The target is a CdiI immunity protein domain-containing protein from Cupriavidus.

Target sequence: MSKTRYPDLWQLLGAYFNQDFDLFGNSIEDLTDLYIFESDGATRRRVLRDIETFRSKHAGDFEEAYRREFREEIDWGISHEAFLGKVERLIHDSL

Starting nanobody, numbered sequentially along the chain: QVQLQESGGGLVQAGGSLKLSCTASGLTVSINILGWFRQIARKKREFVASILPNRGTTNYLDSVKGRFIISRDDAKNTLYLQMNSLKPEDTAVYYCAALVLRSVGGSIEREIYWGQGTQVTVSS

Folding the sequences together gives this model.
């Protein structure tokens, strides 16, 4: 079982940002909005905490640390830092 | 347990219209994204359109935008594809699909279910 120091973030990425959702033509915004629609505020705050903790720990090696920590399935055409920043902003604004 | 059944395919002249239906059975209160795909002879199955359960957000293959309209009726567990201004290049087997999320043992599992397909033939 792929356990991580970032369990809520790991679950979001695995459940929503994968090849199956990409096959259906969904954008980062579509998938994040679906996650927000299906989650409660407490869960979303835990995801934001995981993102903040990851960014703080890996300010100097973000891209390599992301690949090491999370299973990369989709190339969104932007850096992992930009990707997480976009997801973070959308989740933050939902609270 | 989940079963998808398409209907509404057939032969139509270029410029014409068809409306495809897909009735789903065995879906529960799980999250589901519904979509239409097509397979042109000797090619890989390609995405055509999808509709998300939240707010009804839709996505379309660029070449069908403005001509095809996806919709869903959750009360009837039915997905539709209104196809207008049909062109010979739209000739394909059309498949409906459901991407289903389920909570199993505290984890989120996902699965894609496919219909059997319905032939659409657009003659010039």
């Amino acid at each position: 079982m792929s356990k991580t120091r970032y369990p809520d973030l790991w679950q979001l990425l695995g459940a929503y940002f994968n090849q199956d959702f990409d096959l259906f033509g969904n954008s980062i915004e579509d998938l994040t909005d679906l996650y927000i629609f299906e989650s409660d505020g407490a869960t979303r705050r835990r995801v934001l905490r995981d993102i903040e903790t990851f960014r703080s720990k890996h300010a100097g090696d973000f891209e390599e640390a992301y690949r090491r920590e999370f299973r990369e399935e989709i190339d969104w055409g932007i850096s992992h830092e930009a990707f997480l920043g976009k997801v973070e902003r959308l989740i933050h604004d939902s609270l | 347990q989940v079963q998808l059944q398409e209907s509404g395919g057939g032969l139509v002249q270029a410029g014409g219209s068809l409306k495809l239906s897909c009735t789903a059975s065995g879906l529960t209160v799980s999250i589901n994204i519904l979509g239409w795909f097509r397979q042109i002879a000797r090619k890989k199955r390609e995405f055509v359109a999808s509709i998300l359960p939240n707010r009804g957000t839709t996505n379309y293959l660029d070449s069908v935008k403005g001509r095809f309209i996806i919709s869903r009726d959750d009360a009837k567990n039915t997905l539709y594809l209104q196809m207008n201004s049909l062109k010979p290049e739209d000739t394909a087997v059309y498949y409906c699909a459901a991407l289903v999320l389920r909570s199993v043992g505290g984890s989120i599992e996902r699965e894609i279910y496919w219909g059997q397909g319905t032939q659409v033939t657009v003659s010039s």

All structures and binding effects here are model predictions, so experiments might show something different.

If we introduce I33V and I108L, should we expect the binder to improve? Yes, an improvement is expected. In CDR1, Val33 keeps the target's Phe21 and Phe24 but gives up the contact Ile33 makes with Leu34. In CDR3, Leu108 stays against the target's Ala15 and also reaches Tyr16. Both replacements remain hydrophobic, so the gain may reflect a better fit of shape, though neither can be credited alone. This mutant becomes the parent, the design on which further replacements are made.

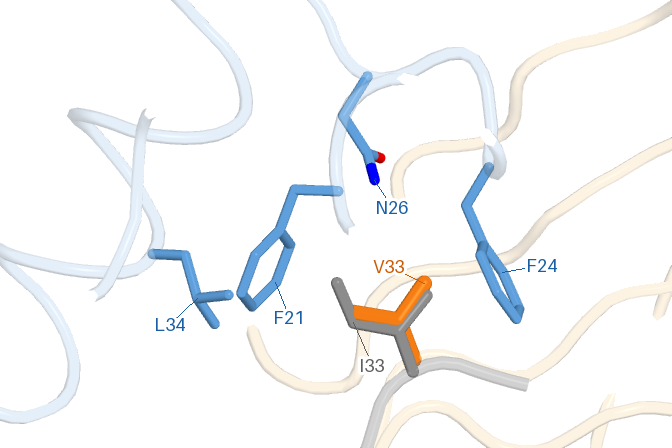
I33V near the target's Phe21, Phe24 and Leu34, with the old side chain gray, the new one orange and target residues blue. Throughout, dashed lines are the polar contacts of just the one model drawn; the text counts only contacts that most of the models share.

Up, down or flat: how does the N32K and I112V mutant affect binding? Down, by prediction. Where CDR1's Asn32 has no lasting contact, lysine meets the target's Phe21 and forms a salt bridge with Glu38. Val112 in CDR3 keeps the target's Asp20 and Phe24. Elsewhere, however, the binder's Ile31 loses Leu34 and Glu38, and its Leu101 loses Tyr16. A new salt bridge evidently does not guarantee a net gain, and the parent stays.

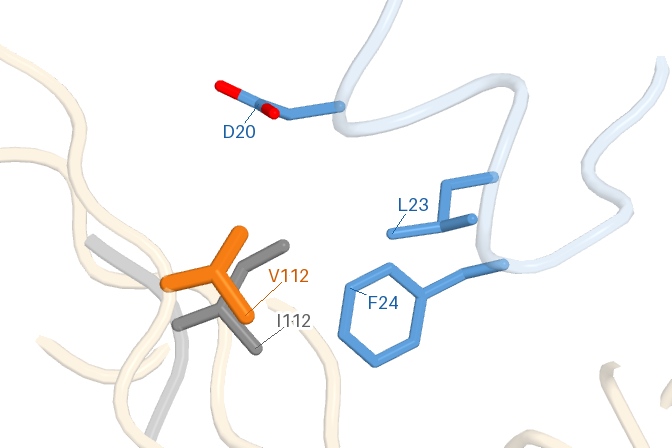
I112V beside the target's Asp20, Leu23 and Phe24.

If the binder carried L101S, G106Q and R110N, would its binding get stronger? No, it is predicted to weaken sharply. All three lie in CDR3. Leu101 rests against the target's Tyr16, whereas serine only grazes Phe21. Arg110 hydrogen-bonds to the target's Asn18 and forms salt bridges with Asp20 and Glu73, while asparagine merely leans on Asp20. Position 106 hardly reaches the target's Gln11 either way. Losing hydrophobic and polar contacts together probably explains the drop, and the parent is kept.

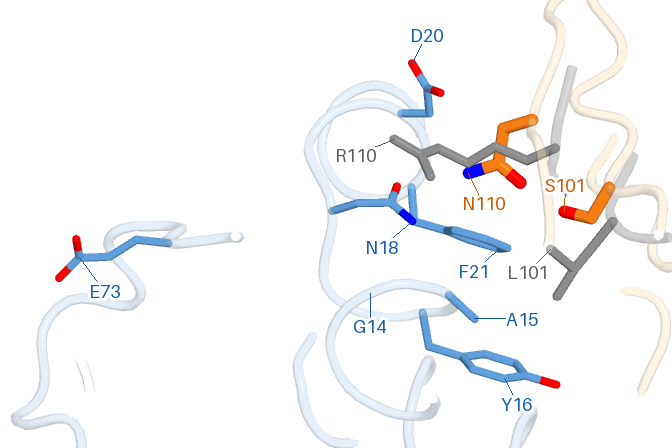
R110N and L101S with the target's Tyr16, Asn18, Asp20, Phe21 and Glu73.

How would you describe the impact of N32K and R55K on binding? Negative, the prediction says. Lys32 again lies against the target's Phe21 and pairs with Glu38, and the binder's Ile31 again lets go of Leu34 and Glu38. In CDR2, Arg55 has a salt bridge to the target's Asp33 that lysine fails to keep, despite having the same charge. Trading one ion pair for another may bring too little in this setting, so the parent stands.

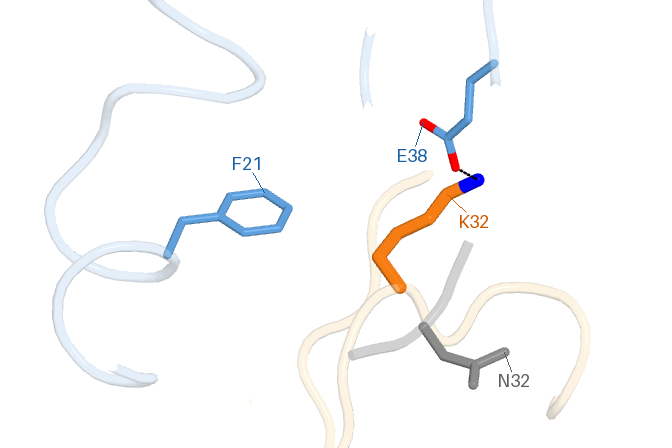
N32K next to the target's Phe21 and Glu38.

Could you tell me whether N54V, L101I and G106Q are likely to hurt the interaction? Yes, they are predicted to hurt it badly. CDR2's Asn54 hydrogen-bonds to the side chain and backbone of the target's Asp33 and touches Leu34 and Phe37. Valine keeps only Phe37, and the binder's Leu52 also loses Leu34. Ile101 retains the target's Tyr16 and adds Phe21, while Gln106 finds no lasting partner. Valine may be too small to make up for the lost hydrogen bonds. The parent is unchanged.

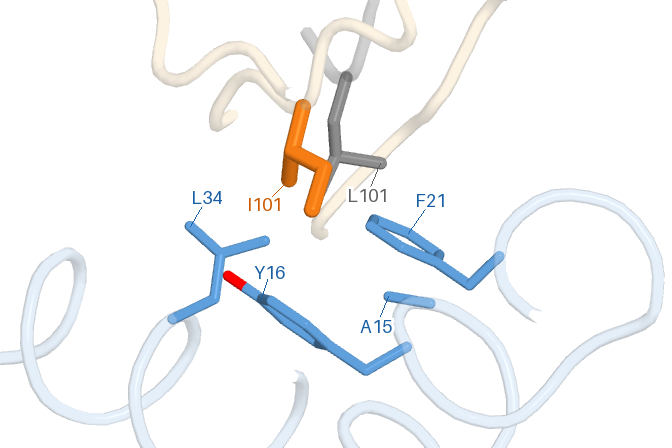
L101I near the target's Ala15, Tyr16 and Phe21.

Should we expect the binder to improve with N54F and R110S? Yes, a gain is expected. Phe54 also forfeits the hydrogen bonds to the target's Asp33, but it covers both Leu34 and Phe37, a hydrophobic patch that plausibly suits an aromatic ring. Ser110 gives up arginine's salt bridges yet hydrogen-bonds to the target's Asn18 and Asp20, so a positive charge appears unnecessary there. Although the binder's Leu52 loses Leu34, the pair is carried forward as the new parent.

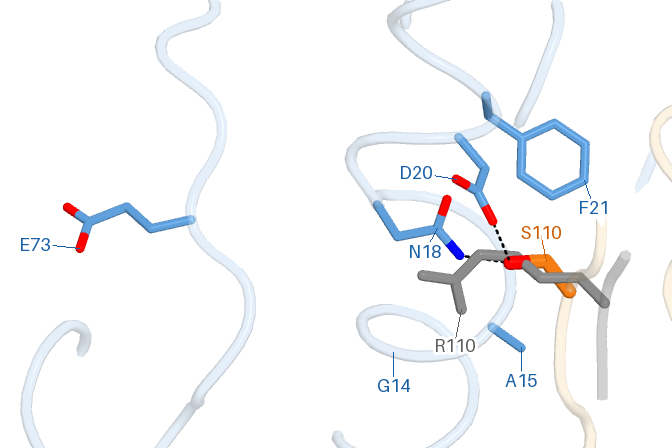
R110S with the target's Asn18, Asp20 and Glu73.

Is binding up, down or flat with S50A and L99E? Far down, in the prediction, and the mutant cannot be placed reliably on the target. In the parent, CDR2's Ser50 hydrogen-bonds to the backbone of the target's Phe24, and CDR3's Leu99 sits against Asp20, Phe21 and Phe24. Alanine lacks the hydroxyl for that bond, while glutamate would bring a negative charge beside an aspartate and aromatic rings. Either could be damaging, and neither is kept.

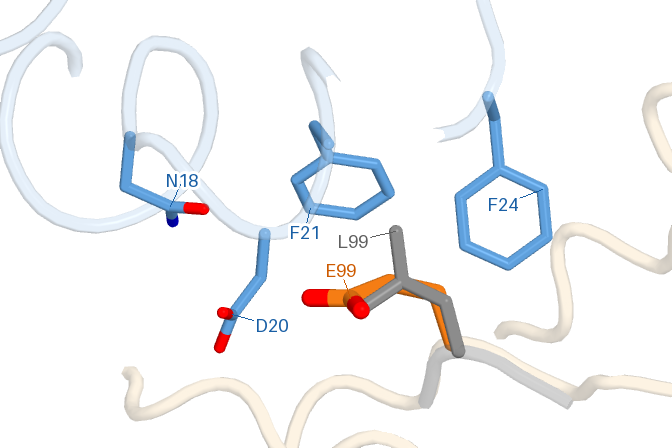
L99E among the target's Asp20, Phe21 and Phe24.

Would binding get stronger if the binder carried N59H and A97Y? No, it is predicted to become much weaker, with no trustworthy binding arrangement. The parent's Asn59, in CDR2, touches the target's Gly25 and hydrogen-bonds to Asp30, and its Ala97, at the base of CDR3, lies against Phe24. Tyrosine may crowd that ring and histidine may upset the hydrogen bond, but the new contacts are unknown. The parent remains.

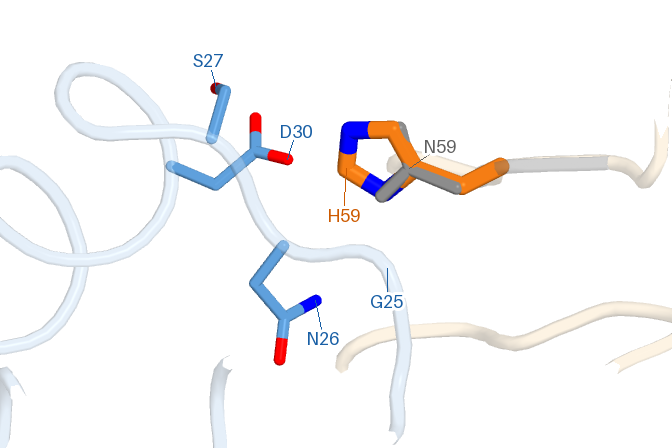
N59H laid onto the parent's pose, near the target's Gly25, Asn26 and Asp30.

What is the impact of P53I and N59F on binding? Negative, according to the model. CDR2's Pro53 touches the target's Leu34, but isoleucine makes no dependable contact. Phe59 spreads over the target's Gly25, Asn26 and Asp30 and cannot hydrogen-bond to the aspartate. The binder's Ile31 loses Tyr16, Leu34 and Glu38, while its Asn32 gains Phe21 and Glu38 and its Phe54 gains Asp33. Removing proline may reshape the loop, and a ring probably suits Asp30 less than an amide does. Both replacements are dropped.

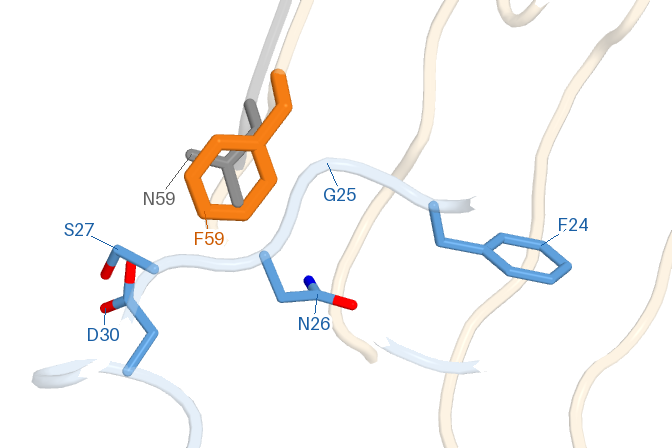
N59F beside the target's Gly25, Asn26 and Asp30.

Are A97Y and L99W likely to hurt the interaction? Yes, severe harm is predicted, and no reliable complex emerges. The parent's Ala97 and Leu99 both touch the target's Phe24, with Leu99 also meeting Asp20 and Phe21. Large rings at both positions probably leave too little room for the target's own phenylalanines. The parent is retained.

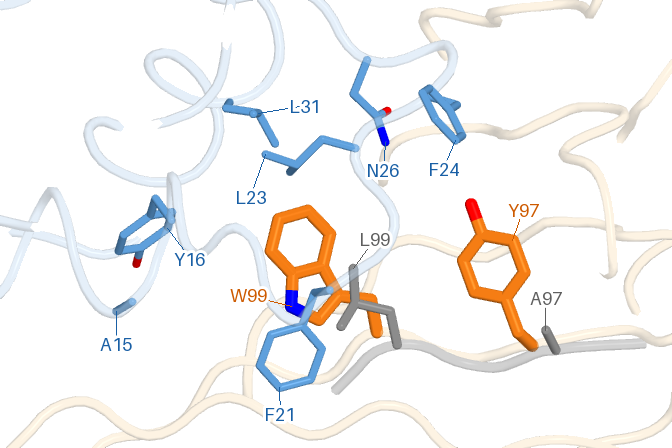
L99W and A97Y around the target's Phe21, Leu23 and Phe24.

If we introduce V33F and F54W, should we expect an improvement? No, expect a steep decline. Phe33 adds the target's Asn26 and Leu34 to valine's contacts with Phe21 and Phe24. Trp54 keeps the target's Phe37 but trades Leu34 for Asp33. Meanwhile, the binder's Ile31 loses Tyr16, its Pro53 loses Leu34 and its Asn59 loses Gly25. The extra bulk may push neighboring residues off the target, and the parent stays.

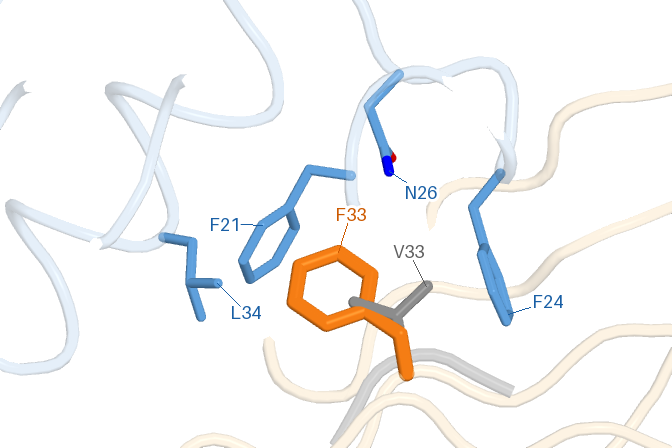
V33F with the target's Phe21, Phe24, Asn26 and Leu34.

Up, down or flat: what do I31V, F54R and L99D do to binding? Down, as modelled. Shortening CDR1's Ile31 removes its contacts with the target's Tyr16, Leu34 and Glu38. Arg54 leaves the target's Phe37 and forms a salt bridge with Glu38. Asp99 loses the target's Phe21 and sits close to Asp20, where like charges should repel. Several neighboring contacts also shift. The salt bridge apparently cannot offset the repulsion and lost hydrophobic contact, so none of the three is kept.

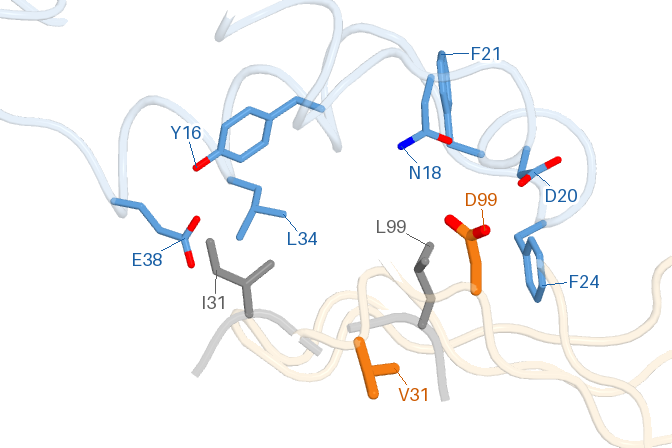
L99D and I31V near the target's Tyr16, Asp20, Phe21, Leu34 and Glu38.

If the binder carried V33I and L52G, would it bind more strongly? No, a large loss is predicted. Restoring isoleucine at 33 keeps the target's Phe21 and Phe24 and adds Asn26. Glycine removes the contact of CDR2's Leu52 with the target's Asp30, and the binder's Ile31 comes away from Tyr16, Leu34 and Glu38. A looser CDR2 could be responsible, as could extra bulk at 33. The parent is kept.

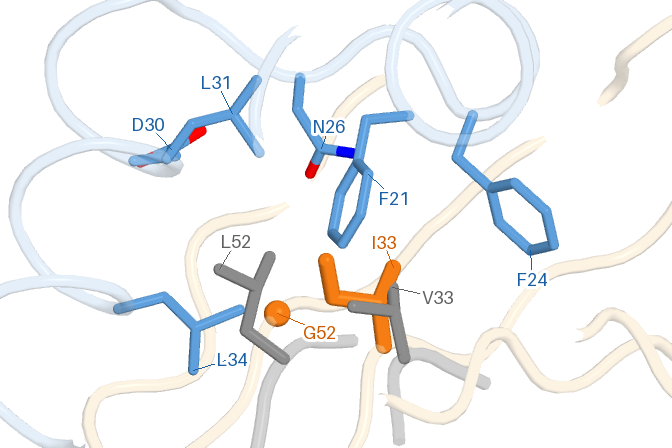
V33I and L52G with the target's Phe21, Phe24, Asn26 and Asp30.

How would you describe the effect of S30R and L108A on binding? Negligible, by prediction. CDR1's Ser30 hydrogen-bonds to the target's Glu38, whereas arginine settles on no partner despite its complementary charge. Ala108 only brushes the target's Ala15, against which leucine rests. These contacts seem to matter little in this parent, which stays in place.

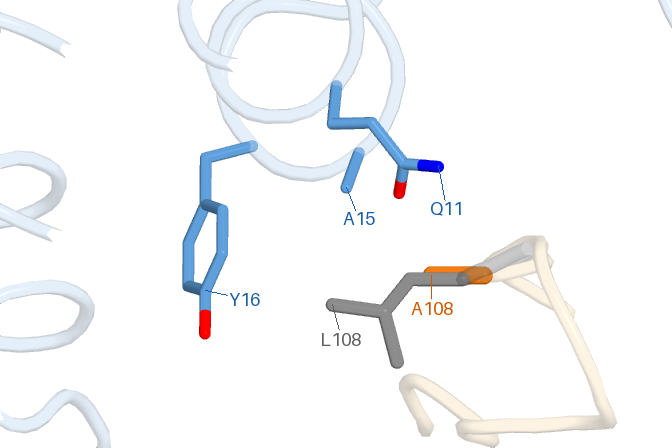
L108A near the target's Gln11, Ala15 and Tyr16.

Could you say whether N59R and A97P are likely to hurt the interaction? Yes, the predicted damage is large. Arg59 turns the hydrogen bond with the target's Asp30 into a salt bridge but loses Gly25. Pro97 still touches the target's Phe24, though proline removes a backbone hydrogen-bond donor and may distort the strand leading into CDR3. The binder's Ile31 also loses its contacts, and new ones from its Asn32, Leu34 and Pro53 apparently do not compensate. The parent stands.

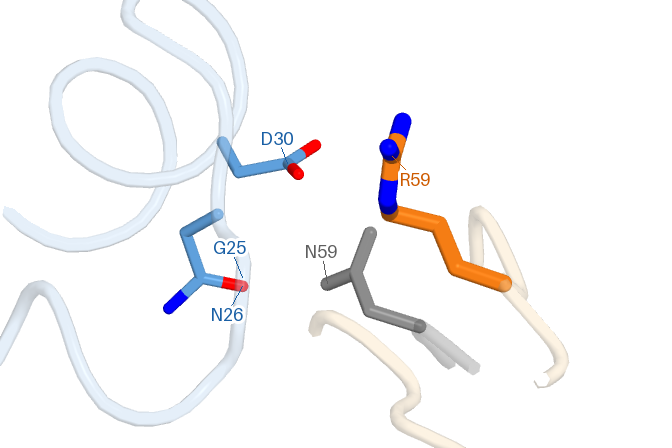
N59R beside the target's Gly25, Asn26 and Asp30.

Should we expect A97V and S110Q to improve the binder? No, a major decline is expected. Val97 keeps the target's Phe24, and Gln110 preserves the hydrogen bonds to Asn18 and Asp20 while reaching Phe21. The binder's Leu101 loses Ala15 and its Ile112 loses Asp20, while its Leu52 gains Leu34. Such modest shifts hardly explain the drop, although every mutant that replaces Ala97 fares badly, suggesting tight space there. Neither replacement is kept.

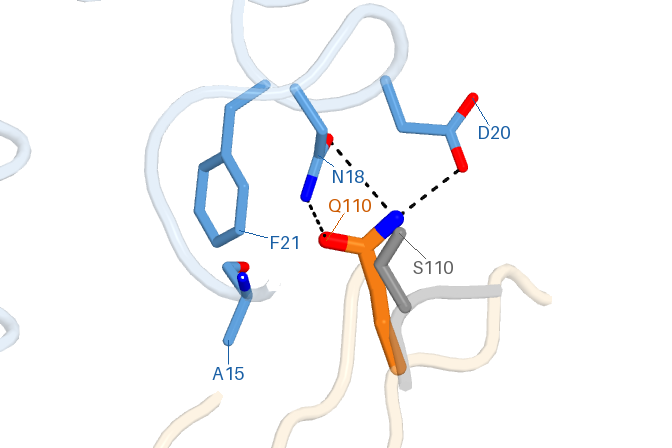
S110Q with the target's Asn18, Asp20 and Phe21.

Does binding go up, go down or stay flat with L99T and L108F? It is predicted to go far down. Thr99 meets the same target residues as leucine, Asp20, Phe21 and Phe24, and Phe108 adds Gln11 to its contact with Ala15. The contacts alone do not account for the result, but the shorter, more polar threonine may cover the aromatic rings less well. The parent remains.

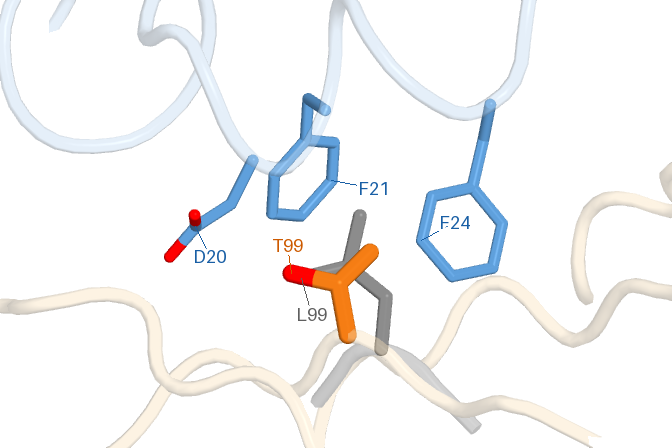
L99T among the target's Asp20, Phe21 and Phe24.

Would binding get stronger if the binder carried N32K, R55K and E111S? Yes, it is predicted to strengthen. Lys32 again meets the target's Phe21 and forms a salt bridge with Glu38, while the binder's Ile31 loses its contacts. This time Lys55 keeps the salt bridge to the target's Asp33, which the binder's Phe54 now touches too. CDR3's position 111 only skims the target's Asp20 before and after, but removing a negative charge near it may help. The same lysines fared worse earlier, but the parent has since gained Phe54 and Ser110, so E111S cannot take sole credit. This mutant becomes the parent.

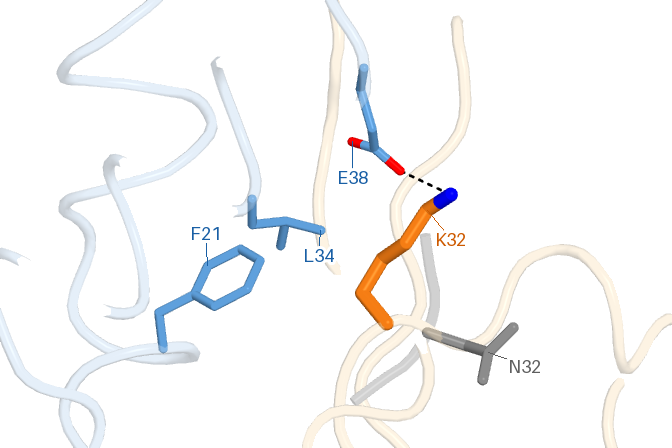
N32K near the target's Phe21, Leu34 and Glu38.

That mutant is the best design overall, with a confidently modelled interface and far better predicted binding than the start. It carries N32K, I33V, N54F, R55K, I108L, R110S and E111S.

Final sequence: QVQLQESGGGLVQAGGSLKLSCTASGLTVSIKVLGWFRQIARKKREFVASILPFKGTTNYLDSVKGRFIISRDDAKNTLYLQMNSLKPEDTAVYYCAALVLRSVGGSLESSIYWGQGTQVTVSS

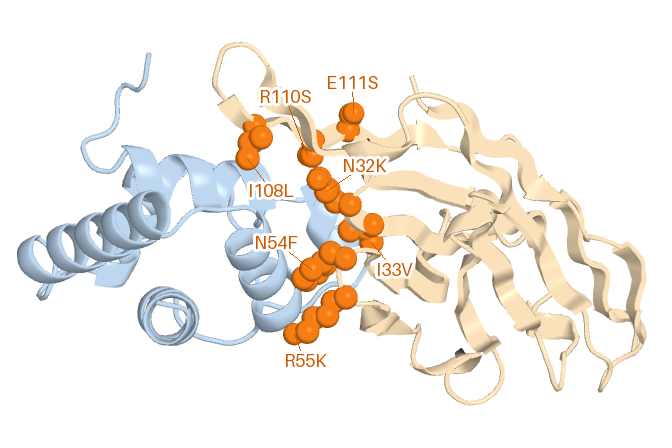
The final complex, with the target pale blue, the binder pale orange and side chains that differ from the start as orange spheres.

What does this target want from a binder? The predictions favor a close hydrophobic fit around its Phe21 and Phe24, supplied by the binder's Val33, small Ala97, Leu99 and Ile112, along with framework Phe37 and Phe47. They also favor phenylalanine at binder position 54 over the target's Leu34 and Phe37, and leucine at 101 beside its Ala15 and Tyr16. The binder's Leu108 appears less critical.

Around this core, the predictions favor compact hydrogen-bonding groups on the binder: Ser50 for the backbone of the target's Phe24, Asn59 for Asp30, and Ser110 for Asn18 and Asp20. The binder's Lys32 and Lys55 complement the target's Glu38 and Asp33, though they come out ahead only alongside Phe54, Ser110 and Ser111.

The predictions disfavor extra bulk at binder positions 33 and 97, acidic, polar or oversized residues at 99, and loss of Leu52, Pro53 or Asn59. These replacements were all tested in combinations, so their individual effects remain inferences.